# Designing a minibinder against a chitinase

The target is a chitinase from the NPAAA clade, and the sequence used here may represent just one of its domains. The site is a largely helical surface that mixes aromatic and aliphatic side chains with polar and charged ones.

Target sequence: MRPQGNKPSSHNVITGGWTPSAADTNAGRLPGYDVITNIINGELECGRGPDSRVQSRIGFYQRYCQLLGVSPGNNLDCNNQAPF

Starting binder, a 63-residue helical miniprotein: SAREKALELATILSLGENATEDDKREAFEMVKEFLRENGVSTSGSFSELLKRAEKVAKEIVNS

Predicted starting complex, target first:
Amino acid sequence: MRPQGNKPSSHNVITGGWTPSAADTNAGRLPGYDVITNIINGELECGRGPDSRVQSRIGFYQRYCQLLGVSPGNNLDCNNQAPF
Amino acid sequence: SAREKALELATILSLGENATEDDKREAFEMVKEFLRENGVSTSGSFSELLKRAEKVAKEIVNS
Repeated sequence: MRPQGNKPSSHNVITGGWTPSAADTNAGRLPGYDVITNIINGELECGRGPDSRVQSRIGFYQRYCQLLGVSPGNNLDCNNQAPF
Repeated sequence: SAREKALELATILSLGENATEDDKREAFEMVKEFLRENGVSTSGSFSELLKRAEKVAKEIVNS
């Protein structure tokens, strides 16, 4: 699936291949798992404060990162991040 | 790099475990790309692709 508009691919986001634009930075969209949530369902889940769907997704991610021996990083939720 | 592959796989697995169809659809596209990058077949069901991705991860961990 090719990205559309200003929306990056999830692959590029999580592998470090995506460089945020000035608009992304101003919106709080920085590389990390938080932007994955925004790509999938940002209109409903991002920029709205804490959301149980977001936290559930993060919980699974943190568990798998621990199992694989890698840090999940700091950019995990999109609570204060503007949607794409 | 091993770290990037681990993060990508953690993302795939986290989305695949979530109940929503949007997450599963995203995980399916990501796992195909992951397997392609590792020279592994992308034919088959999502369940089959996940098994292959887990096998690749075990090889990374054991290397």

All structures and binding effects described here come from computational prediction, and none from experiment.

Initially, the binder's first helix runs along target I14, Y33, I36, F60, Y61, Y64, L68 and V70, while its second meets target S10, H11, I40 and R57. In each round, a script makes one or two swaps in the template, the best design so far, and the result is compared with that template. Swaps always refer to binder residues.

## Round 1: N18M

N18M is predicted to boost binding. In the binder's loop after helix 1, asparagine only grazes target R57 and F60. Methionine lies against both and also reaches R53 and S56. Its flexible, nonpolar side chain probably suits the aromatic ring and the hydrocarbon stems of the arginines. This design becomes the template.

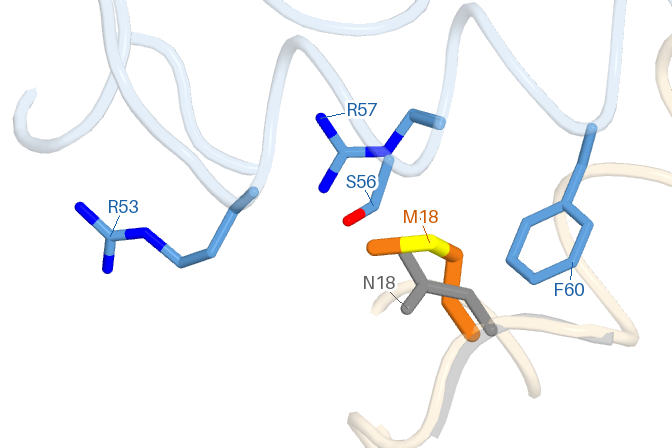
N18M beside target R53, S56, R57 and F60, with the old side chain gray, the new one orange and target residues blue. Here and below, any dashes link polar atoms that lie close in one sampled model; only those that persist from model to model count as bonds in the text.

## Round 2: L7A and L13R

Together, L7A and L13R are predicted to be very harmful. The binder shifts: position 7 leaves target V70 for I14, Y33 and Y61, while R13 keeps target Y64 and adds F60. Binder A6 loses V70, and binder E8 loses I14 and its hydrogen bond to H11. Despite new contacts near the binder's N-terminus, removing these leucines seems to unseat helix 1. The template stays.

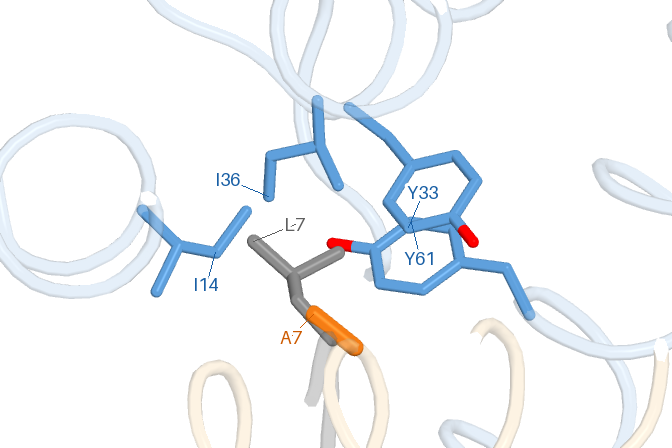
L7A near target I14, Y33, I36 and Y61, with the old binder laid onto the new pose.

## Round 3: S14Y and E33T

S14Y with E33T gives a far poorer predicted binder, which cannot be placed reliably on the target. In the template, binder S14 hydrogen-bonds to target Y33 and nestles against F60 and Y61, while binder E33 touches target H11. Tyrosine may be too large for serine's aromatic surroundings, though the two swaps cannot be separated.

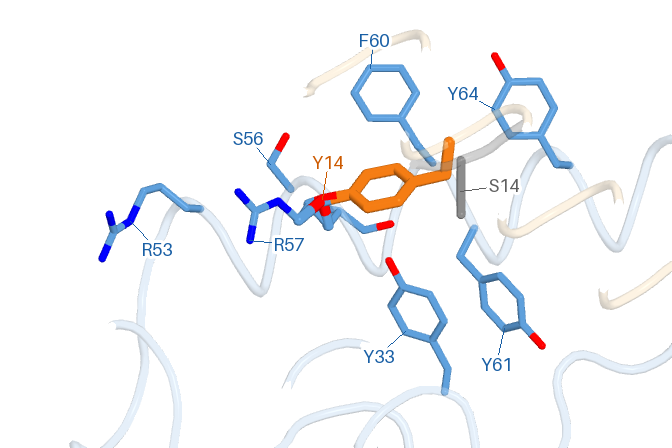
S14Y with target Y33, R57, F60, Y61 and Y64.

## Round 4: E4K and E17Q

The predicted effect of E4K with E17Q is positive, and both enter the template. The contacts do not explain the gain: position 4 still touches target T15, and position 17 still rests against target F60 and Y64, hydrogen-bonding to the latter. Neutral glutamine may be easier to bury beside these rings than glutamate, but either swap could be responsible.

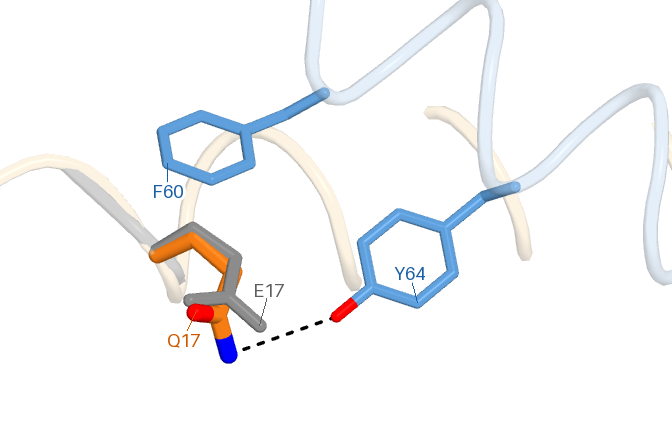
E17Q beside target F60 and Y64.

## Round 5: T11A and E26A

With T11A and E26A, the modelled interface deteriorates. Binder T11 sits against target Y33 and I36; alanine keeps Y33 but trades I36 for I14 and Y61. A26 retains target I40 but cannot form glutamate's hydrogen bond to S10. Binder L15 also loses target I36. A new hydrogen bond from binder K4 to the backbone of target T15 apparently fails to compensate, and the pair is dropped.

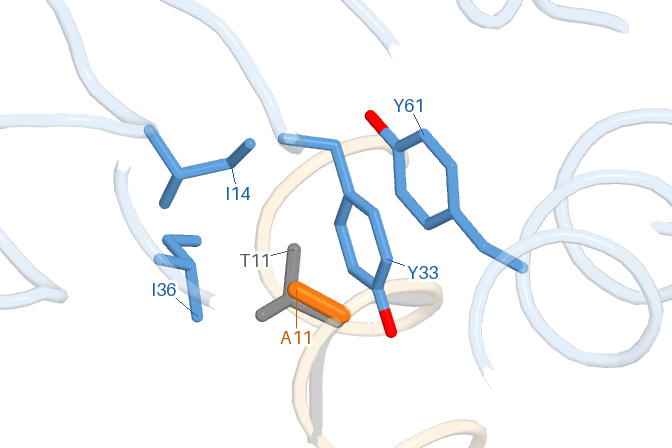
T11A among target I14, Y33, I36 and Y61.

## Round 6: E8D and T11E

E8D and T11E are predicted to diminish binding sharply. The shorter D8 preserves the hydrogen bond to target H11 but no longer reaches I14 or T15. E11 gives up target Y33 and sits between I14 and I36, where burying a charge is probably costly. Binder L15 loses target I36, and binder E37 loses its hydrogen bond to H11.

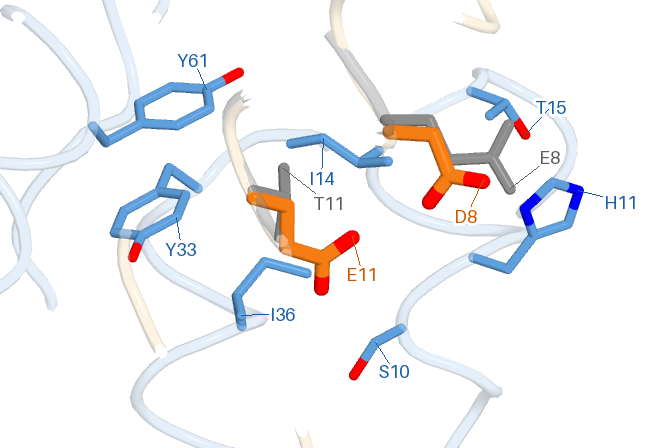
T11E and E8D near target H11, I14, T15, Y33 and I36.

## Round 7: L9E and E26N

The predicted effect of L9E with E26N is strongly negative, leaving no trustworthy binding arrangement. Binder L9, which touches target L68 in the starting design, exchanges a nonpolar side chain for a charged one. Asparagine at 26 may be too short to reach target S10 as glutamate does. Either could contribute, as could a less stable binder fold.

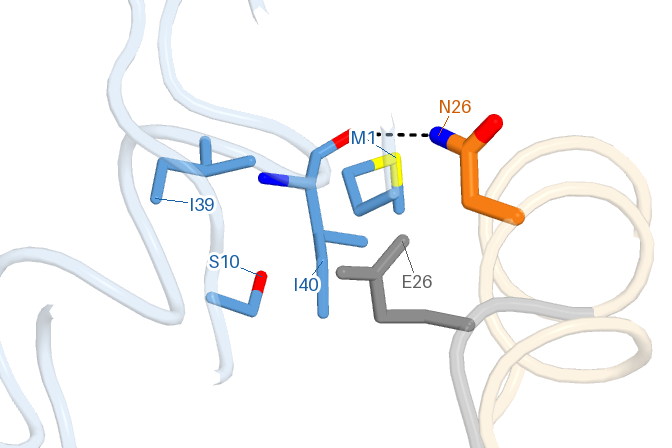
E26N with target S10, I39 and I40.

## Round 8: E26K

E26K is predicted to be harmful. Lysine still touches target I40, but the hydrogen bond to S10 disappears. Farther away, binder L15 loses target I36 and R57, and binder E37 loses its bond to H11. This single swap suggests that glutamate's hydrogen-bond acceptor helps position the binder, a reading consistent with the alanine and asparagine variants.

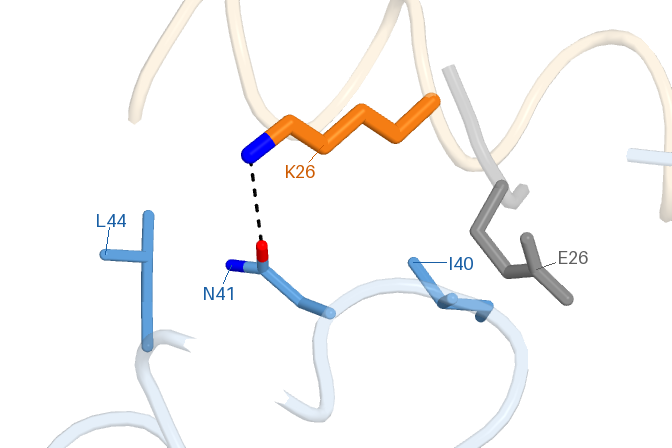
E26K near target I40, N41 and L44, with the old binder laid onto the new pose.

## Round 9: K4E and M30H

Combining K4E and M30H makes a much poorer predicted binder. Position 4 touches target T15 either way, but H30 cannot sustain methionine's contact with target S10, and binder T11 loses target Y33. A rigid, polar ring may fit badly where a flexible chain lay, although undoing E4K could also cost something.

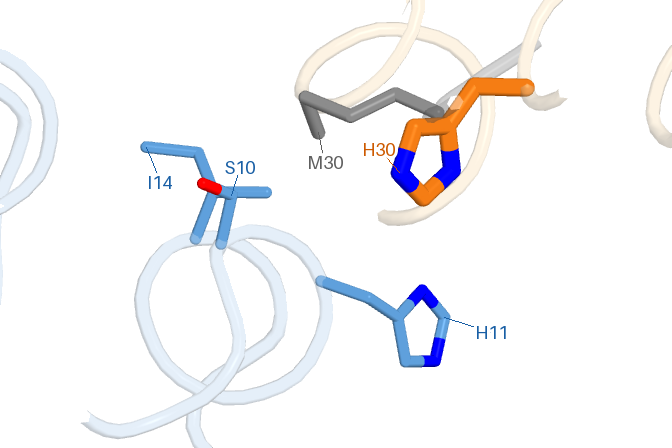
M30H near target S10, H11 and I14.

## Round 10: T11W and E37N

The modelled interface deteriorates greatly with T11W and E37N. Tryptophan touches target S10, I14 and I36 but abandons Y33, while N37 loses glutamate's hydrogen bond to target H11. Binder E8 separates from target I14, and binder L15 from I36 and I40. The large ring plausibly props the surfaces apart, so its own contacts come at its neighbors' expense.

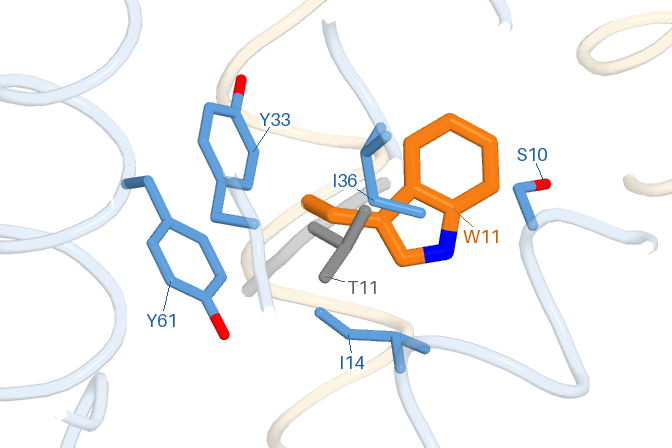
T11W among target S10, I14, Y33, I36 and Y61.

## Round 11: A10K and E37R

A10K plus E37R is predicted to be severely harmful, and the binder's placement becomes uncertain. Binder A10 normally tucks against target Y61, Y64 and C65, a nonpolar recess that probably cannot accommodate a long, charged lysine. E37R also replaces a hydrogen-bond partner of target H11, so the cause is not isolated.

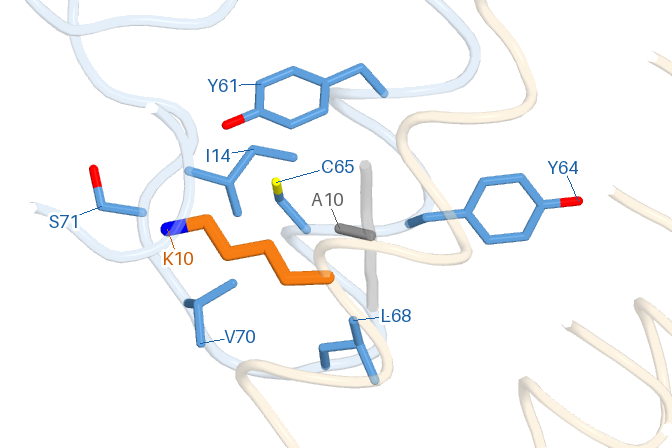
A10K with target Y61, Y64, C65 and L68.

## Round 12: E8Q and E37L

E8Q and E37L are predicted to be harmless, but bring no gain, so the template stays. Q8 keeps the hydrogen bond to target H11 and the contact with T15, though not I14. L37 merely brushes H11. Position 8 therefore seems not to need a charge, and the hydrogen bond from position 37 looks dispensable.

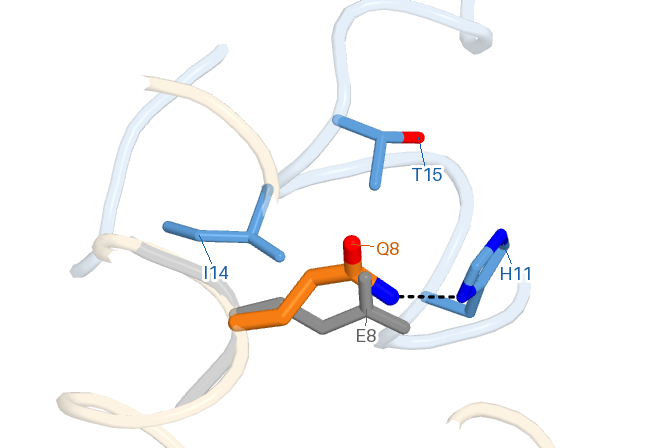
E8Q beside target H11, I14 and T15.

## Round 13: M18G

M18G is predicted to diminish binding. Glycine keeps none of methionine's contacts with target R53, S56, R57 and F60, and binder L15 loses target I36. Since methionine outperforms both asparagine and glycine, covering this patch probably matters, although glycine may also loosen the loop. M18 remains.

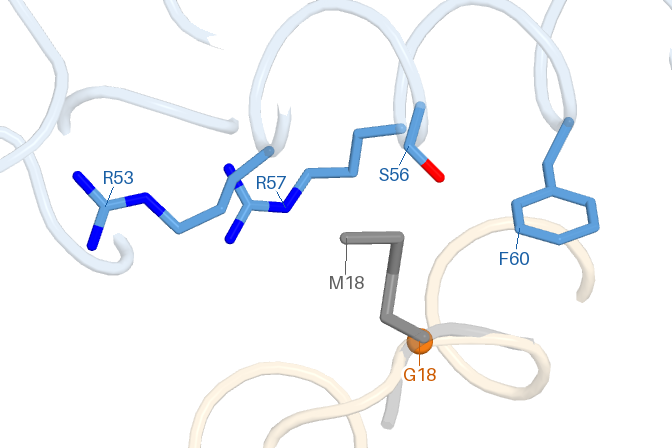
M18G near target R53, S56, R57 and F60.

## Round 14: A10F and E33D

A10F with E33D has a strongly negative predicted effect, and no dependable complex emerges. Phenylalanine matches the nonpolar character of alanine's recess at target Y61, Y64 and C65, but is much larger. Together with the lysine variant, this suggests a size limit. However, E33D simultaneously shortens a side chain that touches target H11.

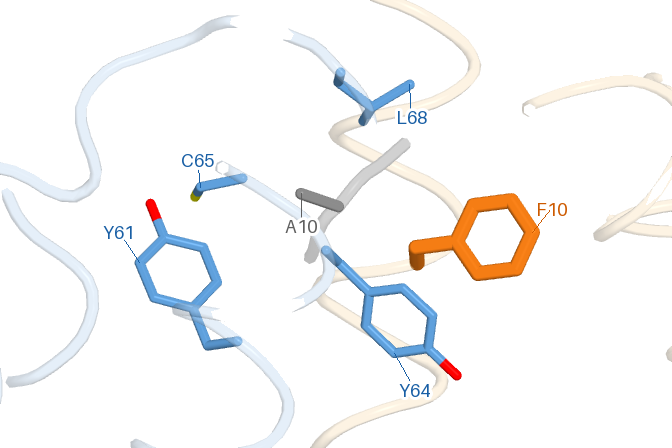
A10F with target Y61, Y64, C65 and L68.

## Round 15: K4Y

K4Y is predicted to leave binding essentially unchanged. Tyrosine touches target T15, just as lysine and glutamate do. This position near the start of helix 1 appears tolerant, with an aromatic ring offering no advantage. The template keeps K4.

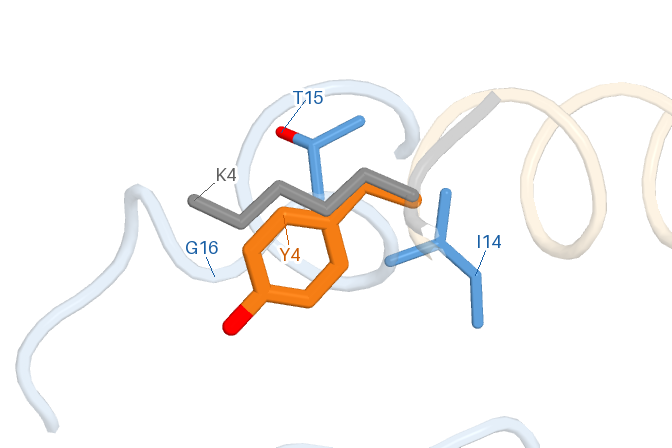
K4Y near target I14, T15 and G16.

## Round 16: T11S and S14A

T11S and S14A yield a poorer predicted binder. Like alanine before it, S11 keeps target Y33 but exchanges I36 for I14 and Y61. A14 stays against target F60 and Y61 but lacks the hydroxyl that bonds to Y33. Gains elsewhere, including a hydrogen bond from binder R3 to the backbone of target S71, apparently do not offset losing threonine's methyl group and serine's hydroxyl.

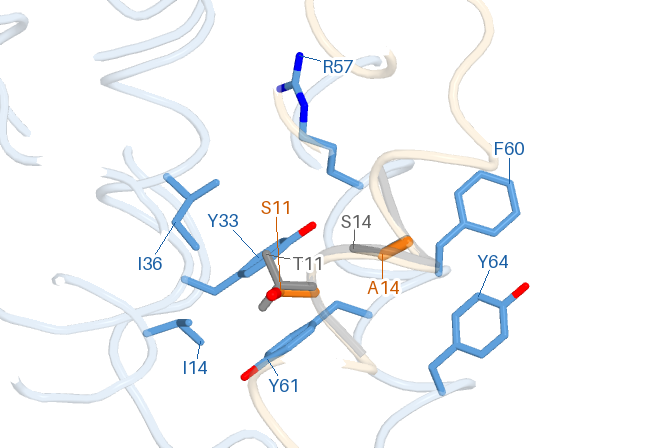
S14A and T11S among target I14, Y33, I36, F60 and Y61.

## Round 17: A6G and E8R

A6G and E8R are predicted to weaken binding greatly. G6 only skims target L68 and V70, which alanine contacts, and glycine also tends to destabilize helices. R8 touches target H11 without a hydrogen bond and loses I14 and T15. Binder M18 gains target I40 and N41, but binder T11, L15 and Q17 lose target Y33, R57 and F60, respectively, suggesting disruption along helix 1.

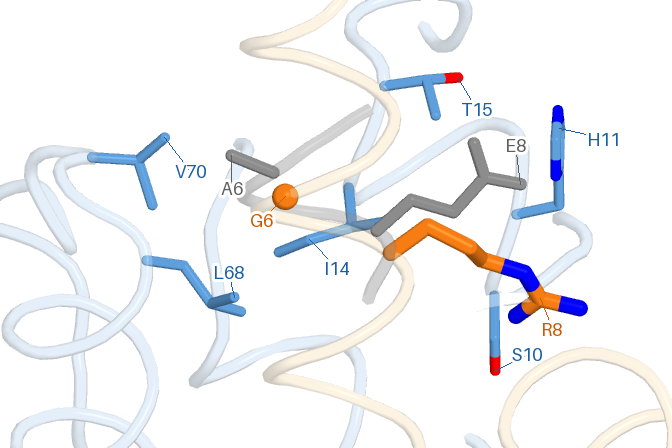
E8R and A6G with target H11, I14, T15, L68 and V70.

## Round 18: D22N and E33D

With D22N and E33D, the modelled interface improves, and both swaps join the template. The contacts offer little explanation. N22 lightly touches target N41 as well as the I40 that aspartate grazed, D33 loses steady contact with target H11, and binder E37 loses its hydrogen bond there. Neither swap can be credited alone, but tolerance of D33 here points toward A10F as the problem in round 14.

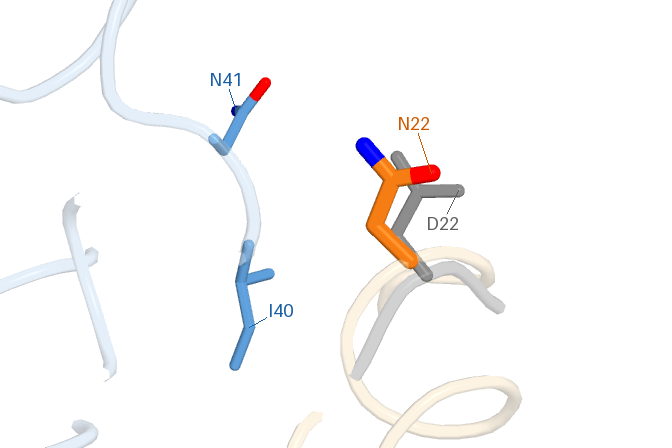
D22N beside target I40 and N41.

## The resulting design

The best design carries E4K, E17Q, N18M, D22N and E33D. It is a far better predicted binder than the starting design, and its interface is modelled with confidence.

Final sequence: SARKKALELATILSLGQMATENDKREAFEMVKDFLRENGVSTSGSFSELLKRAEKVAKEIVNS

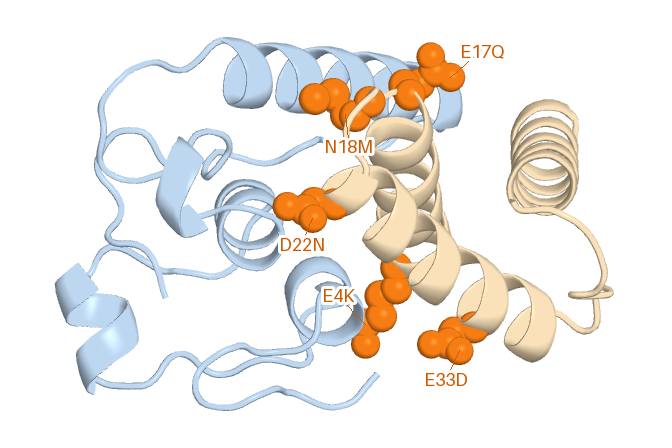
The final complex, with the target pale blue, the binder pale orange and side chains that differ from the start as orange spheres.

## What this target wants from a binder

The predictions favor a closely fitting first helix with small side chains at its center: alanine at 10 against target Y61, Y64 and C65, threonine at 11 against Y33 and I36, and serine at 14 bonding to Y33. Nonpolar binder A6 and L7 cover target V70, L13 meets Y64, and L15 meets I36 and I40. These preferences are inferred from paired swaps or from contacts alone.

Single swaps give firmer support to methionine at 18, over target S56, R57 and F60, and to glutamate at 26, bonding to target S10. The predictions also favor glutamate or glutamine at 8 for target H11, and the best design has glutamine at 17 for Y64 and methionine at 30 for S10. Its D23 forms a salt bridge with target R57, and its I60 and V61 cover target L68, though none of these three is varied.

Binder positions 4, 33 and 37 appear more forgiving. The models argue against bulk at 10, 11 and 14, charge at 9, 10, 11 and 13, glycine at 6 or 18, and swaps that sacrifice the hydrogen bonds from 8, 14 or 26.